# Tuning a minibinder against an SIS domain protein

A methionine sits on one of the target's surface helices, an oily side chain with an asparagine beside it and charged residues nearby. The target is an SIS domain-containing protein from an Oscillospiraceae bacterium, and the binder is a 66-residue helical miniprotein.

Target sequence: MNAKQYLDSMIDLIGRSDTEKLDDAADMIADTLKKRNAIFVTGNGGSAATANHFVADFGKNVVKGNENRPRVMSLCCNMAAVTAYANDEGYENAFSRQLTNWMEAGDLLIVISASGNSPSVLEACNMAHGKGGKVIAMTGFSGGKLKEISDICLHADDTAYETVEDAHSVFCHLLVSLLKERTMQ

Starting binder: MSIMEVVEELLYYPDDPGIYAELAEMAKDNPELLEALRALKRAEKGSDEWYDAQYRIIKLAQKQAQ

This is the structural model for those sequences.
């Protein structure tokens, strides 16, 4: 594969995105913000970096001014919390146990996972539902179990980590852009 | 305790037989929820069947709570 072939494949992947689900995800996020409910974002590895990036962009830029600032938090930003739960209770609990401290009914979980099958994201998804919240998933590959048990699945239909993770970053910036427009009105 | 509070406890302490028994009693007139509970008990922890059973328990308990 050369650079042109790679970029062509990325353009094709993004071009095949389900824009109706992207708009539905934006609507769900907007409703969460309107109700003053919280948004939690998580993922592993590169997807943890994507989650942290999204939280920074979203928290800072979606609402202008000091009123009704977005209540958005990454479950991947406190290394002490992640390692404490992982070491003492198993890595599959690293995100779900943080949700038990913070999440309330009506809150939203956004989960970013290329495979959609990591135990830590599946545990988080079920805990979010158990607490009366909803789940937006960003997946790749087959979509995994996460595609089946989330409320909305934004599926990057490719088998390469690089293009899938790039698509997830595109979805994150897209959602920031859409929410800026919705919160200005 | 509400049924959803007991479900949260089951998700947190999935191996506790007392929580399982409490939820089964609350579901005594709900055959679908009782079957989902039995599916969880049969499933290998961390398997696809385990996560499916948890998901079904949550959805059926939410429906019962309405």
């Amino acid at each position: 594969m050369n650079a042109k072939q790679y970029l062509d494949s990325m353009i094709d992947l993004i071009g095949r995105s389900d824009t109706e689900k992207l708009d539905d995800a934006a609507d769900m996020i907007a409703d969460t913000l309107k109700k003053r409910n919280a948004i939690f974002v998580t993922g592993n590895g590169g997807s943890a970096a994507t989650a942290n990036h999204f939280v920074a962009d979203f928290g800072k830029n979606v609402v202008k001014g000091n009123e009704n600032r977005p209540r958005v938090m990454s479950l991947c930003c406190n290394m002490a919390a992640v390692t404490a739960y992982a070491n003492d209770e198993g890595y599959e609990n690293a995100f779900s146990r943080q949700l038990t401290n913070w999440m309330e009914a009506g809150d939203l979980l956004i989960v970013i996972s290329a495979s959609g099958n990591s135990p830590s994201v599946l545990e988080a998804c079920n805990m979010a539902h158990g607490k009366g919240g909803k789940v937006i998933a960003m997946t790749g590959f087959s979509g995994g179990k996460l595609k089946e048990i989330s409320d909305i699945c934004l599926h990057a239909d490719d088998t390469a980590y690089e293009t899938v993770e790039d698509a997830h970053s595109v979805f994150c910036h897209l959602l920031v852009s859409l929410l800026k427009e919705r919160t200005m009105q | 305790m509400s049924i959803m509070e007991v479900v949260e406890e089951l998700l947190y302490y999935p191996d506790d037989p007392g929580i399982y028994a409490e939820l089964a009693e609350m579901a005594k007139d709900n055959p679908e929820l009782l079957e989902a509970l039995r599916a969880l008990k049969r499933a290998e922890k961390g398997s696809d069947e385990w996560y499916d059973a948890q998901y079904r328990i949550i959805k059926l308990a939410q429906k019962q709570a309405q």

Nothing here is measured in a lab: every structure and outcome is computed.

The binder's first helix meets target Arg97, Thr100, Met127 and Lys131. Its fourth lies along target Leu122 to Gly130 and reaches Lys145 and Ile149. Each round mutates the best design so far, called the reference, and is compared with it.

1. Do binder mutations leucine 11 to methionine, glutamine 54 to methionine and tyrosine 55 to leucine weaken or strengthen the modelled grip? Prediction: they weaken it greatly. In the reference, Leu11 rests against target Met127, Gln54 hydrogen-bonds to Asn126, and Tyr55 touches Ile149. Methionine cannot replace glutamine's amide, which may matter, but the variant has no reliable placement to inspect.

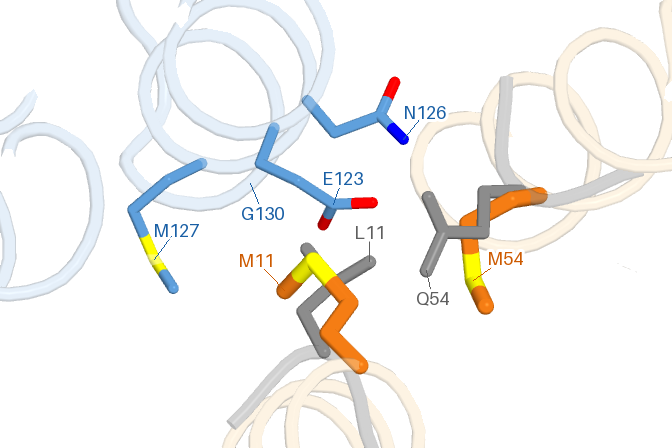
Leucine 11 and glutamine 54 to methionine near target Asn126 and Met127, with old side chains gray, new ones orange and target residues blue. Here and below, any dashes link polar atoms that lie close in one sampled model; a bond that most other predictions lack is treated as absent in the text.

2. Is predicted binding stronger or weaker with aspartate 48 to glutamate and aspartate 52 to valine, both in helix four? Prediction: stronger. The longer Glu48 keeps contact with target Lys145 and also reaches Asn117. Val52 gives up a salt bridge to Lys145 but packs against it, and removes a negative charge near Glu148, plausibly easing repulsion. Binder Tyr51 gains target Pro119, while Ile58 loses Gly130. Both mutations join the reference.

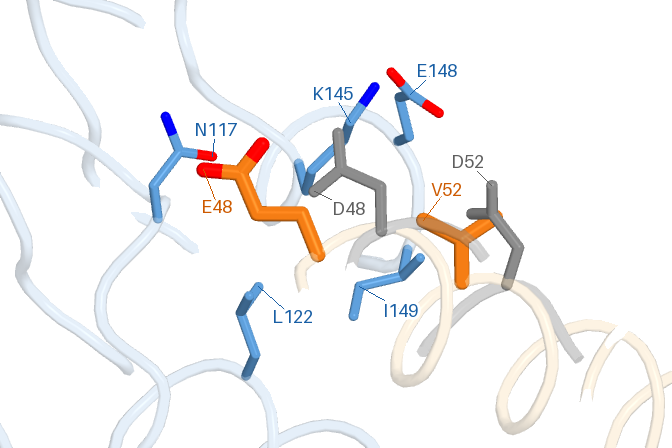
Aspartate 48 to glutamate and aspartate 52 to valine, with target Asn117, Lys145 and Glu148.

3. Would leucine 11 to phenylalanine, tyrosine 55 to histidine and glutamine 62 to methionine hurt modelled binding? Prediction: yes, badly. The reference has Leu11 on target Met127, Tyr55 against His129 and Ile149, and Gln62 hydrogen-bonded to the His129 backbone. Extra bulk at 11 or the loss of the amide at 62 could be responsible, but the binder's position is too uncertain to tell.

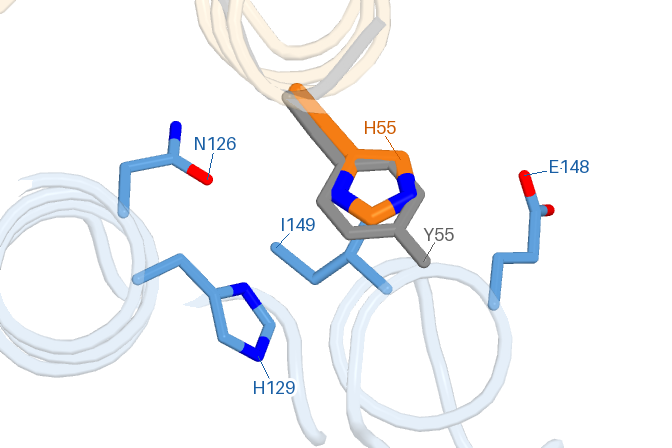
Tyrosine 55 to histidine beside target His129 and Ile149.

4. Is the interaction likely to be reinforced by tyrosine 12 to methionine and glutamate 48 to aspartate? Prediction: no, it is severely undermined. In helix one, Met12 keeps the packing and backbone hydrogen bond to target Arg97 but loses Thr100. The shorter Asp48 still touches Lys145 but no longer reaches Asn117. These small changes do not readily explain so large a drop.

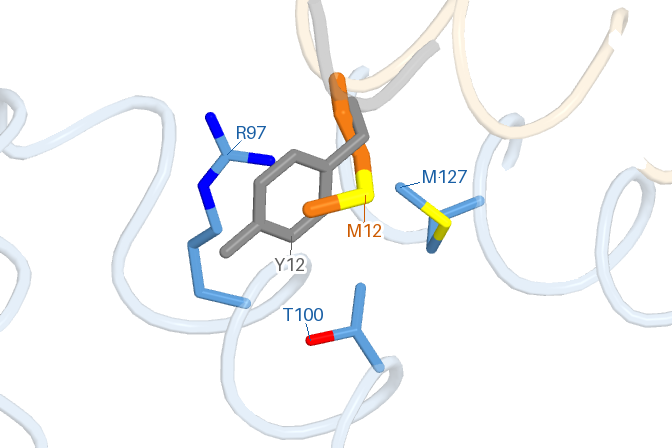
Tyrosine 12 to methionine beside target Arg97 and Thr100.

5. Could tyrosine 51 to asparagine and glutamine 62 to histidine boost predicted affinity? Prediction: no, they sharply reduce it. Tyr51, in helix four, normally covers target Pro119, Leu122 and Glu123, hydrogen-bonds to Glu123, and makes a backbone hydrogen bond with Asn126. Asparagine is probably too small to cover that surface. Gln62's bond to His129 is also at stake, and no dependable pose emerges.

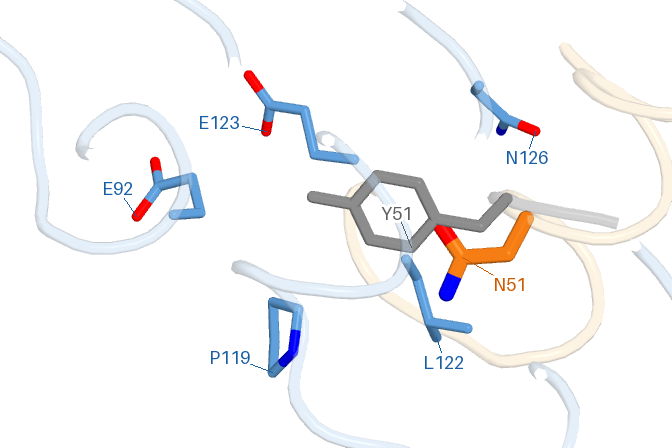
Tyrosine 51 to asparagine, overlaid on the reference pose near target Pro119, Leu122 and Glu123.

6. Up, down or flat: computed binding after tyrosine 51 to tryptophan and isoleucine 58 to alanine? Prediction: far down. Trp51 keeps the packing and adds target Lys145, but loses the hydrogen bond to Glu123. Ala58 retains His129 and lets go of Asn126. Binder Lys59 gains a salt bridge to Asp151, yet the bonds from binder Gln54 to Asn126 and Tyr12 to Arg97 disappear, suggesting a disturbed fit across both helices.

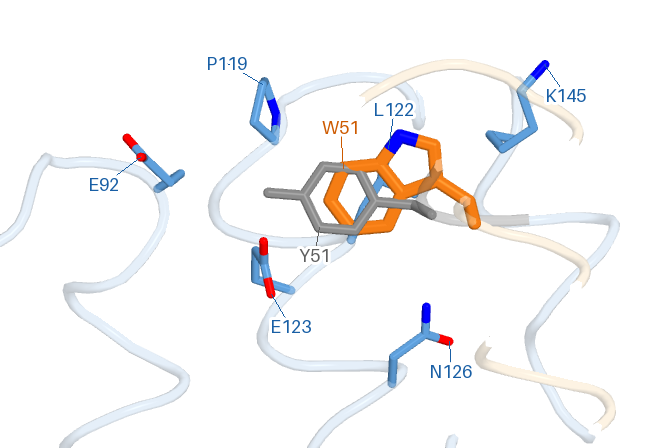
Tyrosine 51 to tryptophan among target Leu122, Glu123 and Lys145.

7. Do tyrosine 12 to alanine and glutamate 48 to proline loosen or tighten the modelled hold? Prediction: they loosen it drastically, leaving no trustworthy pose. Alanine offers little to pack against target Arg97. Proline lacks glutamate's reach toward Asn117 and Lys145 and constrains the backbone early in helix four. Either could contribute.

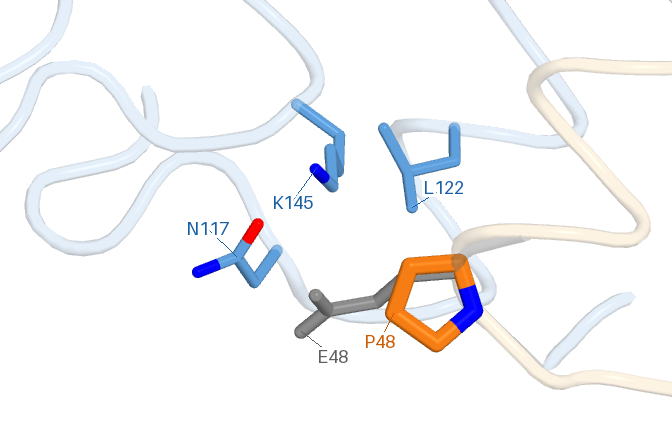
Glutamate 48 to proline, overlaid on the reference pose near target Asn117 and Lys145.

8. Stronger or weaker: predicted binding with glutamate 44 to lysine and glutamate 48 to aspartate? Prediction: much weaker. Binder position 44 lies in a loop and makes no lasting target contact with either side chain. Asp48 again keeps target Lys145 and loses Asn117. Its presence in round 4 as well makes the shorter side chain a suspect, though it is never tested alone.

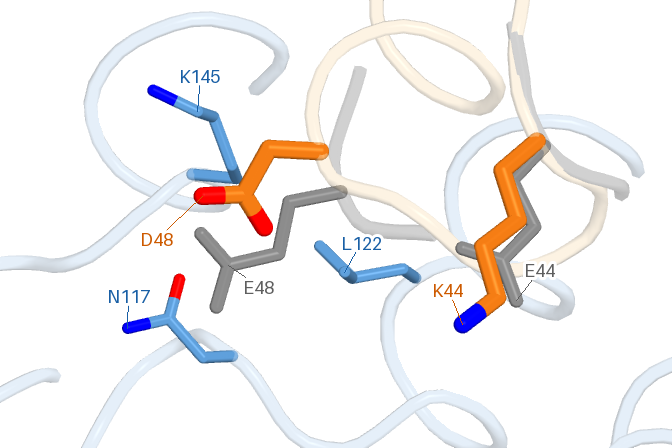
Glutamate 48 to aspartate and glutamate 44 to lysine, with target Asn117 and Lys145.

9. Would methionine 26 to lysine and glutamine 62 to tryptophan harm the computed interaction? Prediction: no, they help. Position 26, in helix two, has no steady contact before or after. Near the end of helix four, Trp62 preserves the hydrogen bond to the target's His129 backbone and adds packing on Gly132. A flat ring suits the exposed backbone of a glycine, making this the likelier contributor. Both mutations enter the reference.

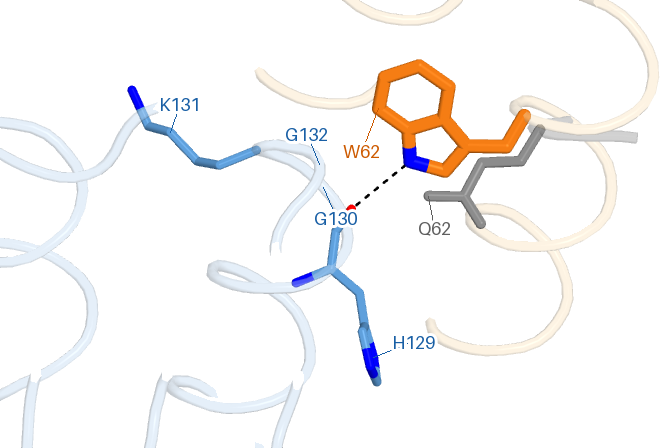
Glutamine 62 to tryptophan beside target His129 and Gly132.

10. Are tyrosine 12 to arginine and tryptophan 62 to arginine likely to reinforce binding? Prediction: no, they undermine it heavily. Arg12 keeps its contacts with target Arg97 and hydrogen-bonds to Thr100, but brings two positive charges together. Arg62 holds the His129 backbone bond and loses Gly132. Repulsion and lost packing plausibly outweigh the added bond.

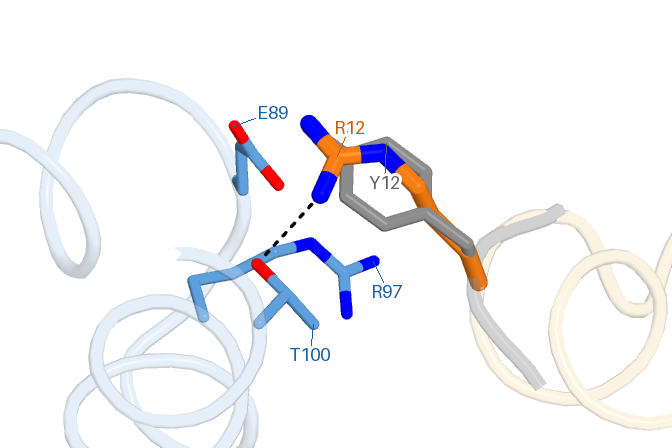
Tyrosine 12 to arginine beside target Arg97 and Thr100.

11. Could glutamate 8 to isoleucine, leucine 11 to tyrosine and glutamate 48 to glutamine raise predicted affinity? Prediction: no, it falls steeply. Isoleucine cannot form Glu8's salt bridge from helix one to target Lys131, tyrosine may crowd Met127, and glutamine removes a negative charge beside Lys145. With the complex left uncertain, these remain possibilities.

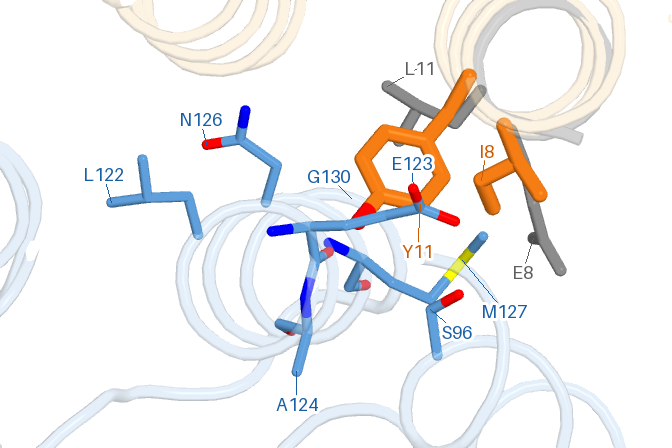
Leucine 11 to tyrosine and glutamate 8 to isoleucine, overlaid on the reference pose near target Met127 and Gly130.

12. Does modelled binding go up, go down or stay flat after aspartate 15 to serine and asparagine 30 to aspartate? Prediction: down. Both positions lie in binder loops, and neither touches the target consistently before or after. The contacts offer no explanation.

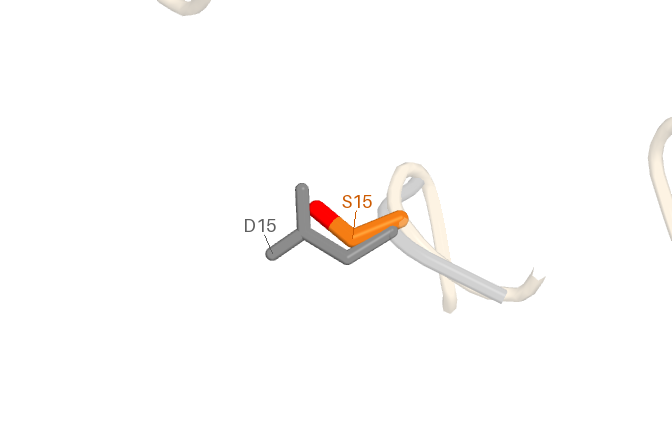
Aspartate 15 to serine, with no target residue close enough to draw.

13. Do leucine 11 to aspartate and tryptophan 62 to arginine weaken or strengthen the expected grip? Prediction: they weaken it greatly, and the binder finds no convincing position. Aspartate puts a charge where leucine made a nonpolar contact with target Met127, probably a poor match. Arginine again removes the ring that covered Gly132.

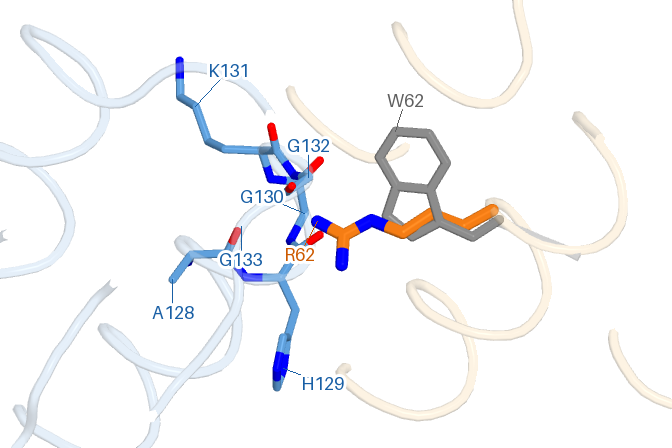
Tryptophan 62 to arginine, overlaid on the reference pose near target His129 and Gly132.

14. Is computed binding stronger or weaker with tyrosine 12 to tryptophan and tyrosine 51 to alanine? Prediction: far weaker. Tryptophan adds bulk where Tyr12 meets target Arg97 and Thr100, while alanine removes both the ring over Leu122 and the hydroxyl that bonds to Glu123. The pose is unreliable, but the result echoes round 5, which also shrinks position 51.

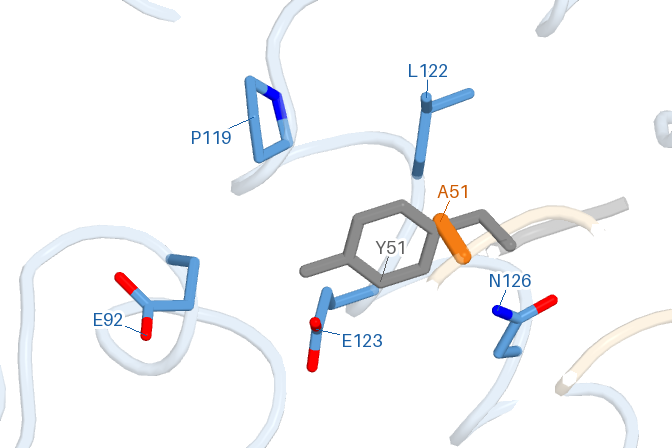
Tyrosine 51 to alanine near target Pro119, Leu122 and Glu123.

15. Would tyrosine 12 to serine and glutamate 48 to threonine hurt modelled binding? Prediction: yes, severely. Both replacements are short and polar, so they may offer too little surface to target Arg97 and Lys145, respectively. No credible arrangement is available to check this.

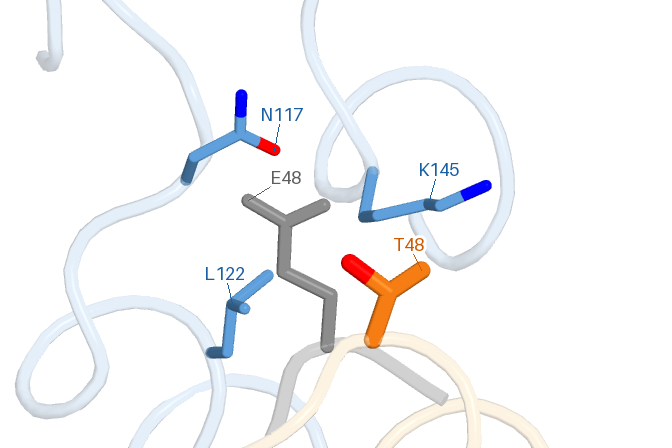
Glutamate 48 to threonine, overlaid on the reference pose near target Asn117 and Lys145.

16. Is the interaction likely to be reinforced by tyrosine 12 to isoleucine, glutamate 44 to lysine and tyrosine 55 to leucine? Prediction: yes, it is reinforced. Ile12 packs on target Arg97 without the backbone bond or the Thr100 contact, Leu55 keeps His129 and Ile149, and Lys44 makes no steady contact. Binder Gly46 gains a backbone hydrogen bond to Lys145, and Tyr51 trades Pro119 for Ile149. Meanwhile Glu48 leaves Asn117 and nears the like-charged Glu148, and Val52 leaves Lys145. Helix four may simply seat better, though no single mutation can take the credit. All three are kept. Lys44 and Leu55 each appear in an earlier losing round, a reminder that a group's outcome need not apply to every member.

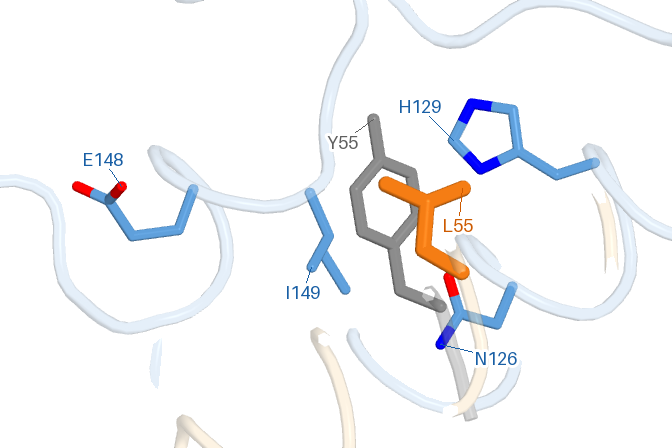
Tyrosine 55 to leucine beside target His129 and Ile149.

The round 16 design is the best overall, with a confidently modelled interface and far better predicted binding than the start.

Final binder: MSIMEVVEELLIYPDDPGIYAELAEKAKDNPELLEALRALKRAKKGSEEWYVAQLRIIKLAWKQAQ

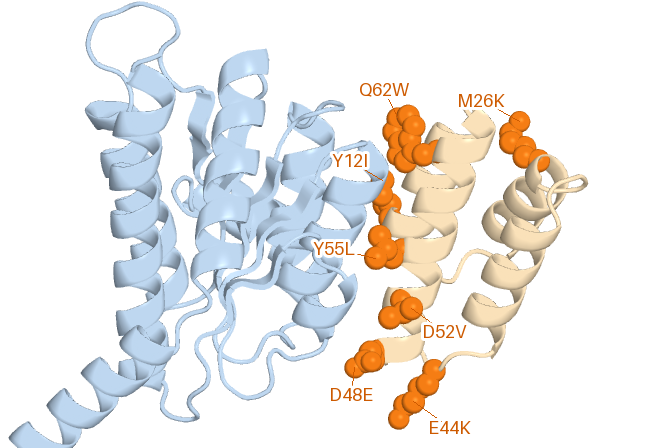
The final complex, with the target pale blue, the binder pale orange and side chains that differ from the start as orange spheres.

So what does this target want? Every round combines mutations, so the preferences are inferred. Along helix four, the predictions favor Tyr51 packing on target Leu122 and Ile149 while bonding to Glu123, Gln54 bonding to Asn126, and nonpolar Leu55 and Ile58 against His129. At one end, they favor the long, acidic Glu48 beside Lys145, with an uncharged valine at 52. At the other, they favor Trp62, which covers Gly132 and bonds to the backbone of His129 and Gly130.

On helix one, they favor Glu8 paired with target Lys131, a modest hydrophobe like Leu11 on Met127, and isoleucine at 12 against Arg97. They argue against charged or aromatic residues at 11, arginine at 12 or 62, replacing Tyr51, and shortening the side chains at 48 or 58.